# Side chains at the interface of a minibinder and an FCP1 homology domain

An arginine on one helix of the target offers two kinds of chemistry at once: it pairs with an aspartate of the starting binder and lies against two of its phenylalanines. The target is an FCP1 homology domain-containing protein from Eubacteriales, and its partner is a 66-residue minibinder that meets it through two helices and their connecting loop. All structures and binding changes here are computational predictions, not experimental observations.

Target sequence: MIKKKPVSVKGLVFDMDGLLLDSEKVVKRSWDYAGKELGYENFGDHIYNTVGFNLKRRTEYFKTNVDLDFPMDRFAQMTREYYYKIADKEGIAVKKGAPELLNAAKSHGCMIGLATSSRQIHAEQSLKRAGLYDYFDGKVFGDTVKEGKPSPEIYLKACKSIGIEPEDAVALEDAPSGAISAHAAGMRVIVVPDLVQPPEEVKQFLWKQAEDLERVIEMIWG

Starting binder: MNESEDELFGFYSEKQDELFKAYILAFALIALIEDALDEGGFTEESMKEIEAAIEALKEQLEKVNQ

Structure prediction before any mutation:
């Protein structure tokens, strides 16, 4: 029986939304604002009944539970606009444990990368306001890749940007599509769920699943 | 329109879902092959499972392209 060699952790590559930044809270608020323009109070509460839905399923939910003629295209445009208005005015809150984990990675000599689906302008502004921008040795943004998650492209580019082979790096993700992306890139993956728990098919390939970012420190270096 | 942002706003498309499913099937196929190799080679039973997984992946890839 041949044991595999221990694989060192030379780099960490982080997702942004739902992992380092509490973006879903801002999305929920954007639903409140868009809903209010359409005549509905507390519309953001629907987010909890639509967790993990794609566009078609979410549209069906609103048509069934709100209004048969629900103006989904208008709602989608308004939520996008309100999201960026809120983010521009207030910033996006840091997830608990994010600075601690980034500091721990630095203190252990890890290279630190970013792999975010968000556009470069938004991501840079959000990370600078959050005080996290300068932690990253390399950054890859959603508008700089040809294929978004679950394609491995963004994680392959992130590893290249920090000079670390995928096999020597760990990806931190909150979402199934991102976990797939990192795994397809050849990385070990830790999922720290936000709203969506990973389905069983995703759990089978995860290196670890953690309740929060503080637990990740313990799992990697503890 | 940047498809990468659609997931955040809940506009995740059916095509993205079908691609997600294709990756899951591909990983399951790899696991079946690795299990067979760890057991000393391919049996009639393991080959039958692998062939079924290949067909499932082919069918799923057709959905991604539609």
């Amino acid at each position: 029986m041949i044991k595999k060699k221990p694989v060192s952790v030379k780099g960490l590559v982080f997702d942004m939304d739902g992992l380092l930044l509490d973006s879903e809270k801002v999305v929920k608020r954007s639903w409140d604002y868009a809903g209010k323009e359409l005549g509905y109070e507390n519309f953001g509460d629907h987010i909890y009944n639509t967790v993990g839905f794609n566009l078609k399923r979410r549209t069906e939910y609103f048509k069934t539970n709100v209004d048969l003629d629900f103006p989904m295209d208008r709602f989608a445009q308004m939520t996008r606009e309100y999201y960026y208005k809120i983010a521009d005015k207030e910033g996006i809150a840091v997830k608990k444990g994010a600075p601690e984990l980034l500091n721990a990675a630095k203190s252990h000599g890890c290279m630190i990368g970013l792999a975010t689906s968000s556009r470069q302008i938004h991501a840079e502004q959000s990370l600078k306001r959050a005080g996290l921008y300068d932690y990253f040795d390399g950054k890859v943004f959603g508008d700089t890749v040809k294929e978004g998650k679950p394609s491995p492209e963004i994680y392959l580019k992130a590893c290249k940007s920090i000079g670390i082979e995928p096999e020597d790096a760990v990806a931190l993700e909150d979402a199934p599509s991102g976990a797939i992306s990192a795994h397809a890139a050849g990385m070990r993956v830790i999922v720290v769920p936000d709203l969506v728990q990973p389905p069983e098919e995703v759990k089978q390939f995860l290196w670890k699943q953690a309740e929060d970012l503080e637990r990740v420190i313990e799992m990697i270096w503890g | 329109m940047n498809e990468s942002e659609d997931e955040l706003f809940g506009f995740y498309s059916e095509k993205q879902d079908e691609l997600f499913k294709a990756y899951i099937l591909a990983f399951a196929l790899i696991a079946l092959i690795e299990d067979a190799l760890d057991e000393g080679g391919f049996t009639e039973e393991s080959m039958k499972e692998i062939e079924a997984a290949i067909e499932a992946l082919k069918e799923q890839l057709e959905k991604v392209n539609q």

Each candidate is compared with the parent sequence, the best design up to that point. Edits are always in the binder.

## 1. Tyrosine 12 to arginine

Tyr12, in the connecting loop, rests on target Asn54 and shares a backbone hydrogen bond with target Leu55. With arginine, predicted binding is greatly improved, and the edit is kept.

Arg12 preserves both contacts and adds a hydrogen bond to the backbone of target Gly52. Its long, hydrogen-donating side chain probably suits this target loop, although neighbouring contacts also shift.

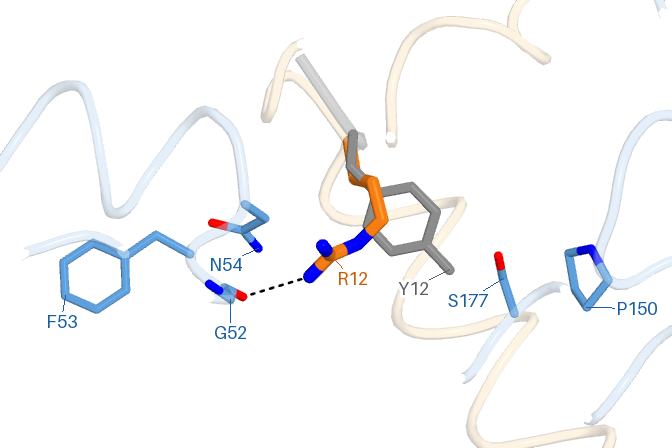
Tyrosine 12 (gray) to arginine (orange), with target Gly52, Phe53 and Asn54 in blue. The close-ups each come from a single predicted structure, whose polar contacts are dashed; some don't hold up in repeat predictions, and the text doesn't count them.

## 2. Glutamate 34 to lysine

Glu34, in the second helix, has no lasting contact with the target. The candidate ranks far lower and is dropped.

The variant cannot be placed reliably on the target, so contacts do not explain the cost of this charge reversal.

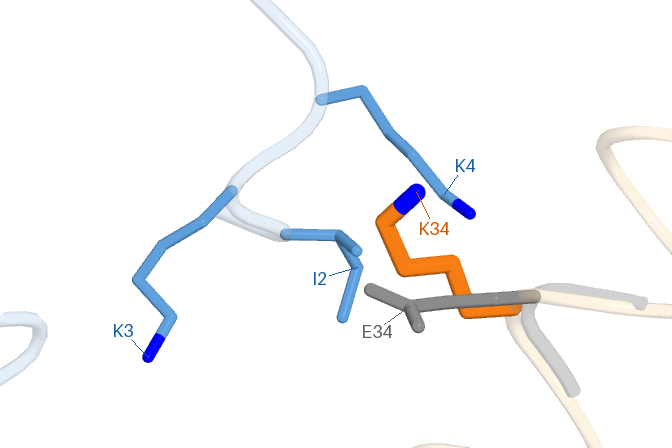
Glutamate 34 to lysine, overlaid on the parent sequence's pose, near target Ile2, Lys3 and Lys4.

## 3. Aspartate 6 to glycine

In the first helix, Asp6 forms a salt bridge with target Arg80. The modelled interaction gets weaker with glycine, so aspartate stays.

Gly6 has no steady partner, and binder Arg12 loses its contacts with target Gly52 and Asn54. Both the missing charge and glycine's tendency to loosen helices may contribute.

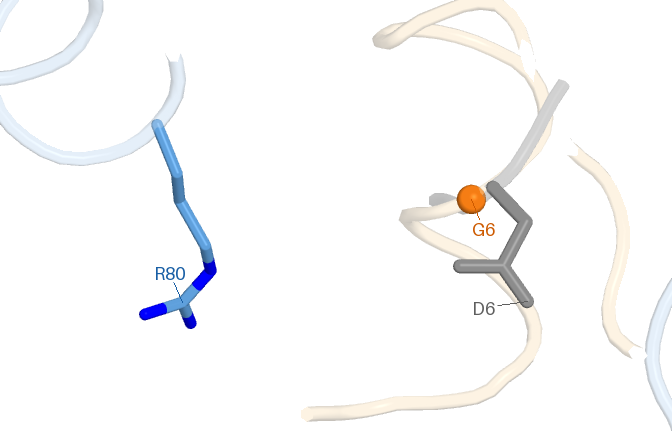
Aspartate 6 to glycine, beside target Arg80.

## 4. Phenylalanine 27 to arginine

Phe27, in the second helix, sits against target Ile180, His183, Ala184 and Phe205. The edit is predicted to be very harmful and is discarded.

Arg27 reaches only Ala184 and Phe205, and several first-helix contacts disappear. A charged group is probably a poor match for this largely nonpolar patch.

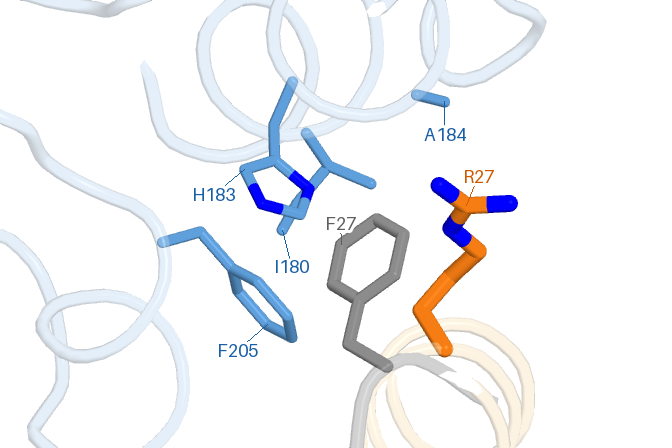
Phenylalanine 27 to arginine, with target Ile180, His183, Ala184 and Phe205.

## 5. Phenylalanine 20 to isoleucine

Two turns earlier, Phe20 touches target Pro176, Ser177, Ile180 and Val202. This candidate ranks higher and becomes the parent sequence.

Ile20 keeps Ser177 and Ile180, releases the others and picks up target Pro150. Binder Glu14 also trades a hydrogen bond to target Asn54 for a salt bridge with target Lys56. A smaller side chain may let the helix settle more comfortably.

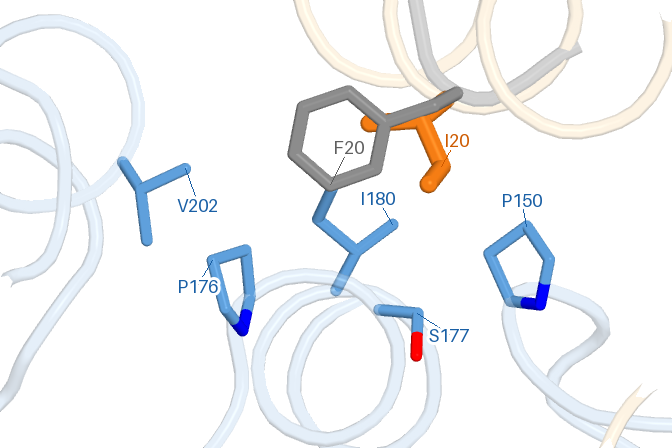
Phenylalanine 20 to isoleucine, among target Pro150, Pro176, Ser177, Ile180 and Val202.

## 6. Serine 4 to tyrosine

Ser4, in the first helix, touches target Ser117 and hydrogen-bonds to the backbone of target Lys149. Predicted binding is essentially unchanged, and serine is retained.

Tyr4 instead lies on target Gly142 and Gly148 and bonds to the backbone of target Lys146. One set of loop contacts seems to compensate for the other.

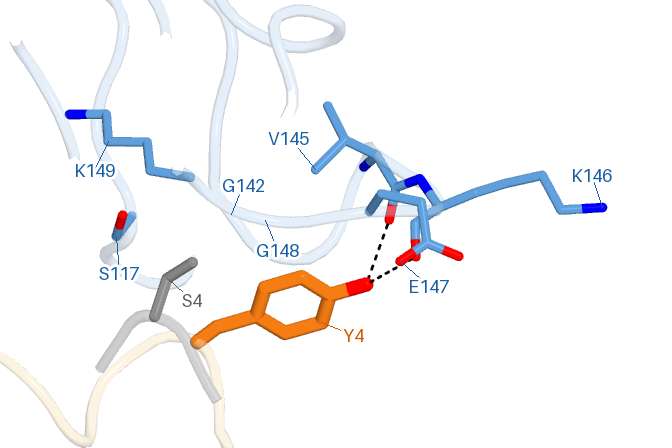
Serine 4 to tyrosine, near target Ser117, Gly142, Lys146, Gly148 and Lys149.

## 7. Glutamate 14 to aspartate

Early in the second helix, Glu14 lies along target Lys56 and pairs with its charge. Shortening it reduces predicted binding, so the parent sequence stands.

Asp14 keeps both interactions and adds a hydrogen bond to target Asn54. The contacts do not account for the decline.

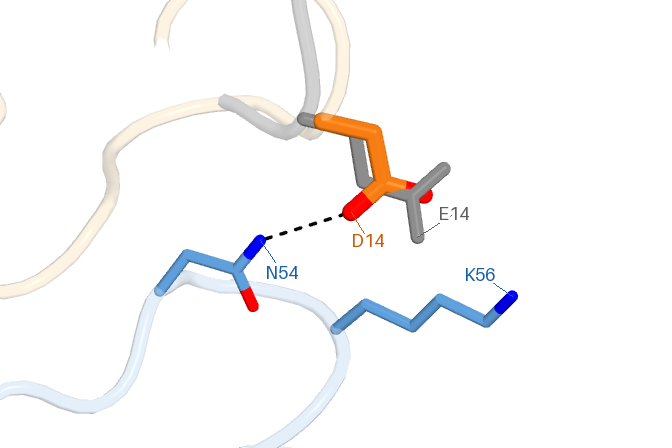
Glutamate 14 to aspartate, with target Asn54 and Lys56.

## 8. Leucine 19 to lysine and alanine 28 to lysine

Both positions lie in the second helix, where Leu19 rests on target Pro150 and Ala28 only grazes target Phe205. The modelled interaction gets stronger, and both edits are carried forward.

Lys19 forms a salt bridge with target Glu147, while Lys28 finds no regular partner. The new charge pair is a plausible cause, but neither edit is tested alone.

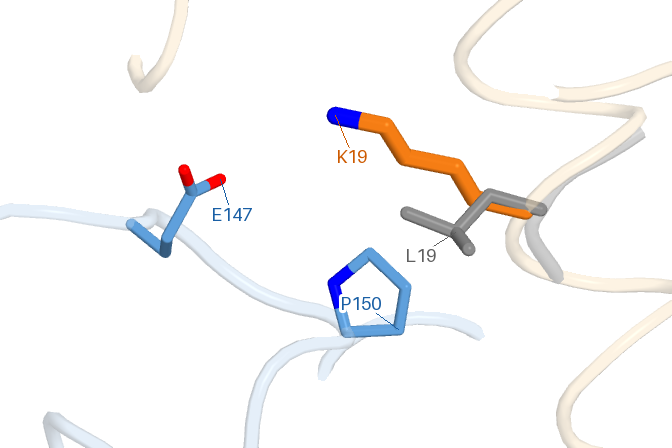
Leucine 19 to lysine, with target Glu147 and Pro150.

## 9. Arginine 12 to leucine

Arg12 engages target Gly52, Asn54 and Leu55 from the connecting loop. Leucine ranks lower and is not adopted.

Of those contacts, only the backbone bond to Leu55 survives. Leucine's side chain cannot donate a hydrogen bond, which supports the idea that arginine's advantage comes from reaching Gly52.

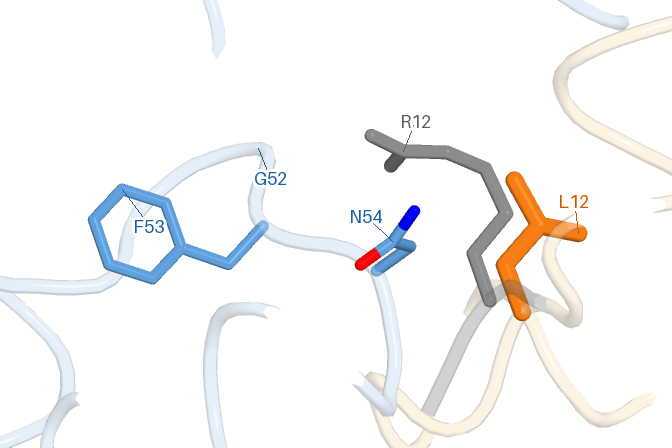
Arginine 12 to leucine, beside target Gly52, Phe53 and Asn54.

## 10. Leucine 8 to phenylalanine

Leu8, in the first helix, nestles among target Asp17, Ser23, Val27 and Tyr83. The edit is predicted to be harmless but brings no clear gain, so leucine remains.

Phe8 touches the same residues, suggesting that this pocket accepts either hydrophobic shape.

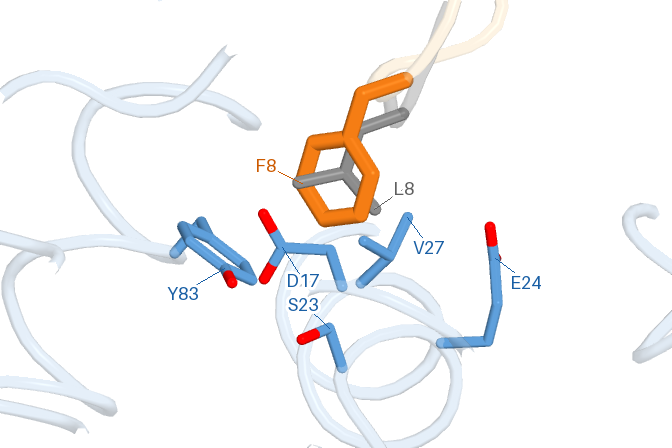
Leucine 8 to phenylalanine, among target Asp17, Ser23, Val27 and Tyr83.

## 11. Phenylalanine 9 to tyrosine and serine 13 to leucine

Phe9 ends the first helix against target Arg80, Tyr83 and Tyr84, while Ser13, in the loop, makes no persistent contact. Predicted binding is sharply reduced, and neither edit is kept.

No dependable arrangement of the complex emerges, so the loss cannot be traced to a contact or to either edit.

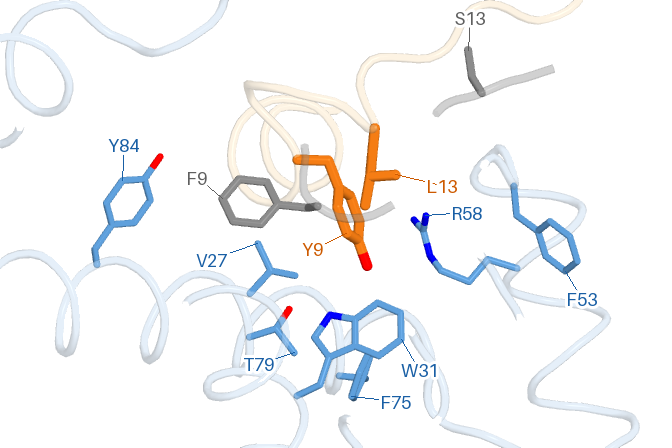
Phenylalanine 9 to tyrosine and serine 13 to leucine, with target Trp31, Phe53, Arg58 and Tyr84.

## 12. Arginine 12 to leucine and phenylalanine 27 to alanine

Arg12 meets target Gly52, Asn54 and Leu55, and Phe27 covers the patch around target Ile180. Together the edits rank far lower and are set aside.

Leu12 again keeps only its backbone bond, and Ala27 touches only target Phe205. Binder Ile20 and Tyr23 also lose some packing. The drop exceeds that for Leu12 alone, so removing the ring probably adds its own cost.

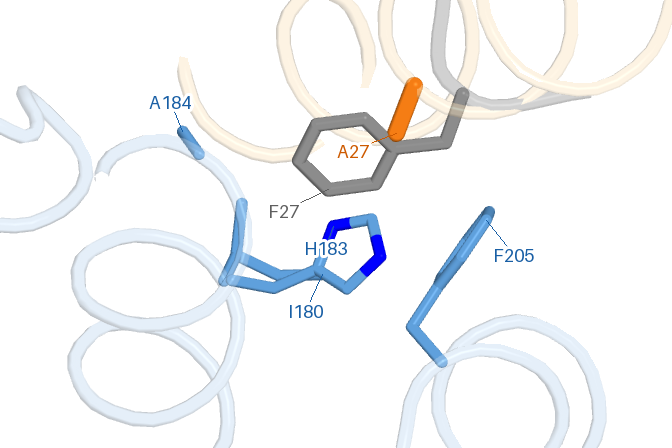
Phenylalanine 27 to alanine, facing target Ile180, His183, Ala184 and Phe205.

## 13. Phenylalanine 11 to asparagine and aspartate 38 to glutamine

From the loop, Phe11 contacts target Leu55, Met72, Phe75, Ala76 and Arg80. Asp38, in the second helix, just brushes target Met1 and Ile2. The candidate ranks about level with the parent sequence, which is retained.

Asn11 exchanges that packing for a hydrogen bond to target Arg58, and Gln38 has no stable contact. The ring may matter less than its contacts suggest, or the edits may offset each other.

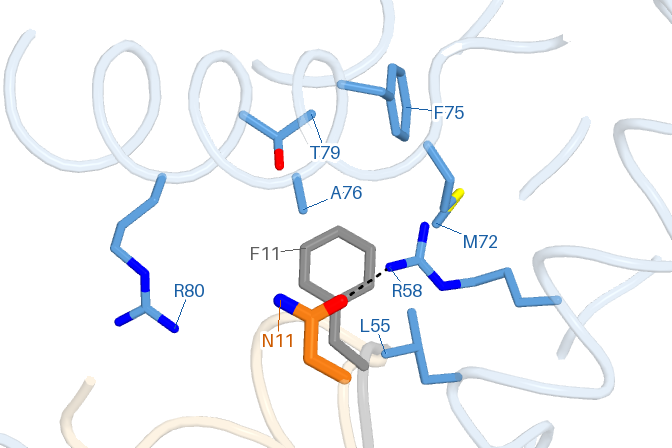
Phenylalanine 11 to asparagine, near target Leu55, Arg58, Met72 and Phe75.

## 14. Phenylalanine 9 to tyrosine and aspartate 17 to tyrosine

Phe9 lies against target Arg80, Tyr83 and Tyr84, and the binder's Asp17, in the second helix, hydrogen-bonds to target Asn54. The modelled interaction gets much weaker, and both edits are dropped.

Tyr9 keeps its packing and adds hydrogen bonds with target Trp31 and Tyr84, while Tyr17 touches Asn54 without the former bond. Both candidates containing Tyr9 fare badly, which casts suspicion on its hydroxyl, but each carries a second edit that could be responsible.

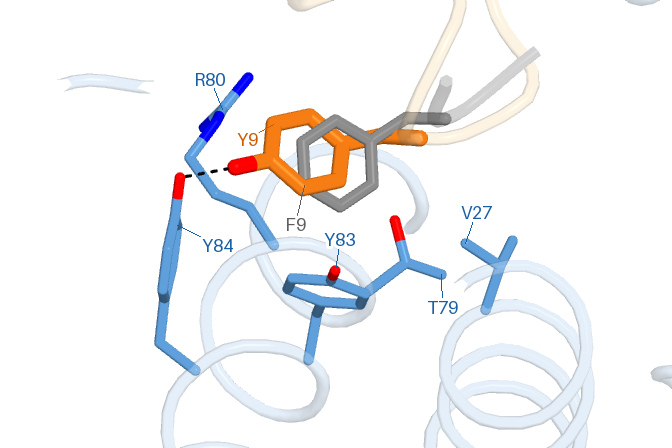
Phenylalanine 9 to tyrosine, with target Arg80, Tyr83 and Tyr84.

## 15. Methionine 1 to tyrosine and isoleucine 20 to alanine

Met1, at the binder's tip, has no steady partner, whereas Ile20 touches target Pro150, Ser177 and Ile180. The pair is predicted to be helpful and enters the parent sequence.

Tyr1 settles on target Arg80, which binder Phe11 releases, and Ala20 only skims Pro150 and Ile180. Aromatic rings often pair well with arginine, and less bulk at position 20 agrees with candidate 5, so either edit could contribute.

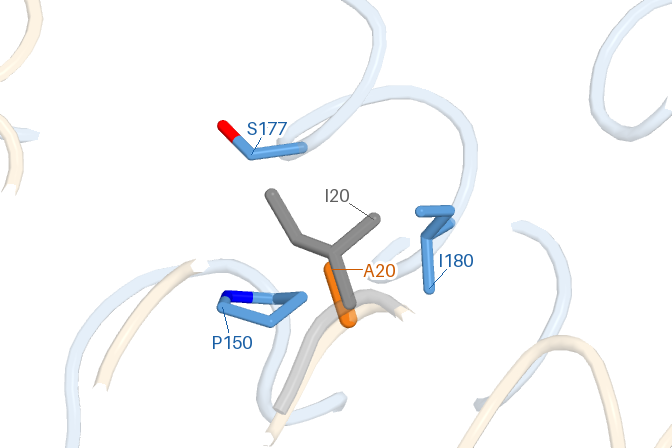
Isoleucine 20 to alanine, near target Pro150, Ser177 and Ile180.

## 16. Aspartate 6 to tryptophan and phenylalanine 27 to tryptophan

Asp6 pairs with target Arg80, and Phe27 rests on target Ile180, His183, Ala184 and Phe205. Predicted binding is reduced, leaving the parent sequence in place.

Trp6 lies on target Ala76 and Arg80 without a salt bridge, and Trp27 misses Ile180. Both losses echo earlier candidates, though their shares cannot be separated.

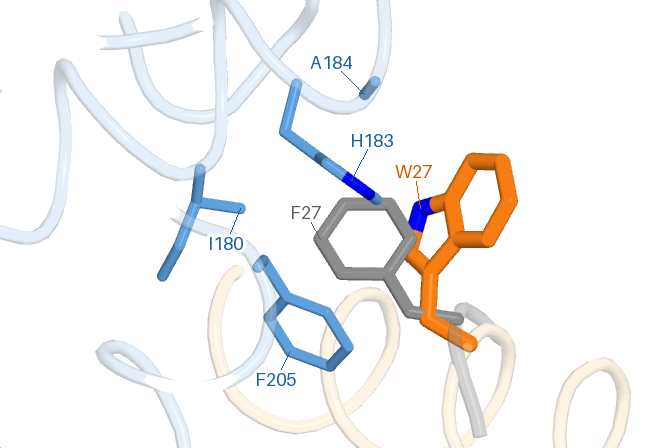
Phenylalanine 27 to tryptophan, beside target Ile180, His183, Ala184 and Phe205.

## What this target wants from a binder

Candidate 15 is the best of the series, with predicted binding far above the start and a confidently modelled interface. It carries Tyr1, Arg12, Lys19, Ala20 and Lys28.

Final binder: YNESEDELFGFRSEKQDEKAKAYILAFKLIALIEDALDEGGFTEESMKEIEAAIEALKEQLEKVNQ

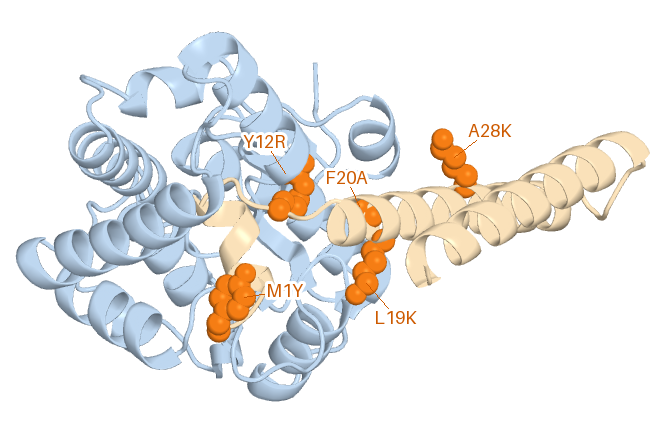
The final complex, with the target pale blue, the binder pale orange and side chains that differ from the start as orange spheres.

In the binder's first helix, the predictions favor aspartate at 6 opposite target Arg80 and either leucine or phenylalanine at 8. Phenylalanine is the safer choice at 9, though it is never varied alone. Further along, they favor arginine at 12 to reach the target's backbone and glutamate over aspartate at 14.

Position 20 appears to suit a small nonpolar side chain, whereas 27 suits phenylalanine, the only residue tried there that reaches target Ile180. Tyrosine at 1, lysines at 19 and 28, and alanine at 20 are supported only as parts of paired edits. Position 4, and perhaps 11, allows some freedom.

The predictions argue against glycine at 6, leucine at 12, a charged or tiny residue at 27, and lysine at 34, even though the glutamate there makes no steady contact with the target.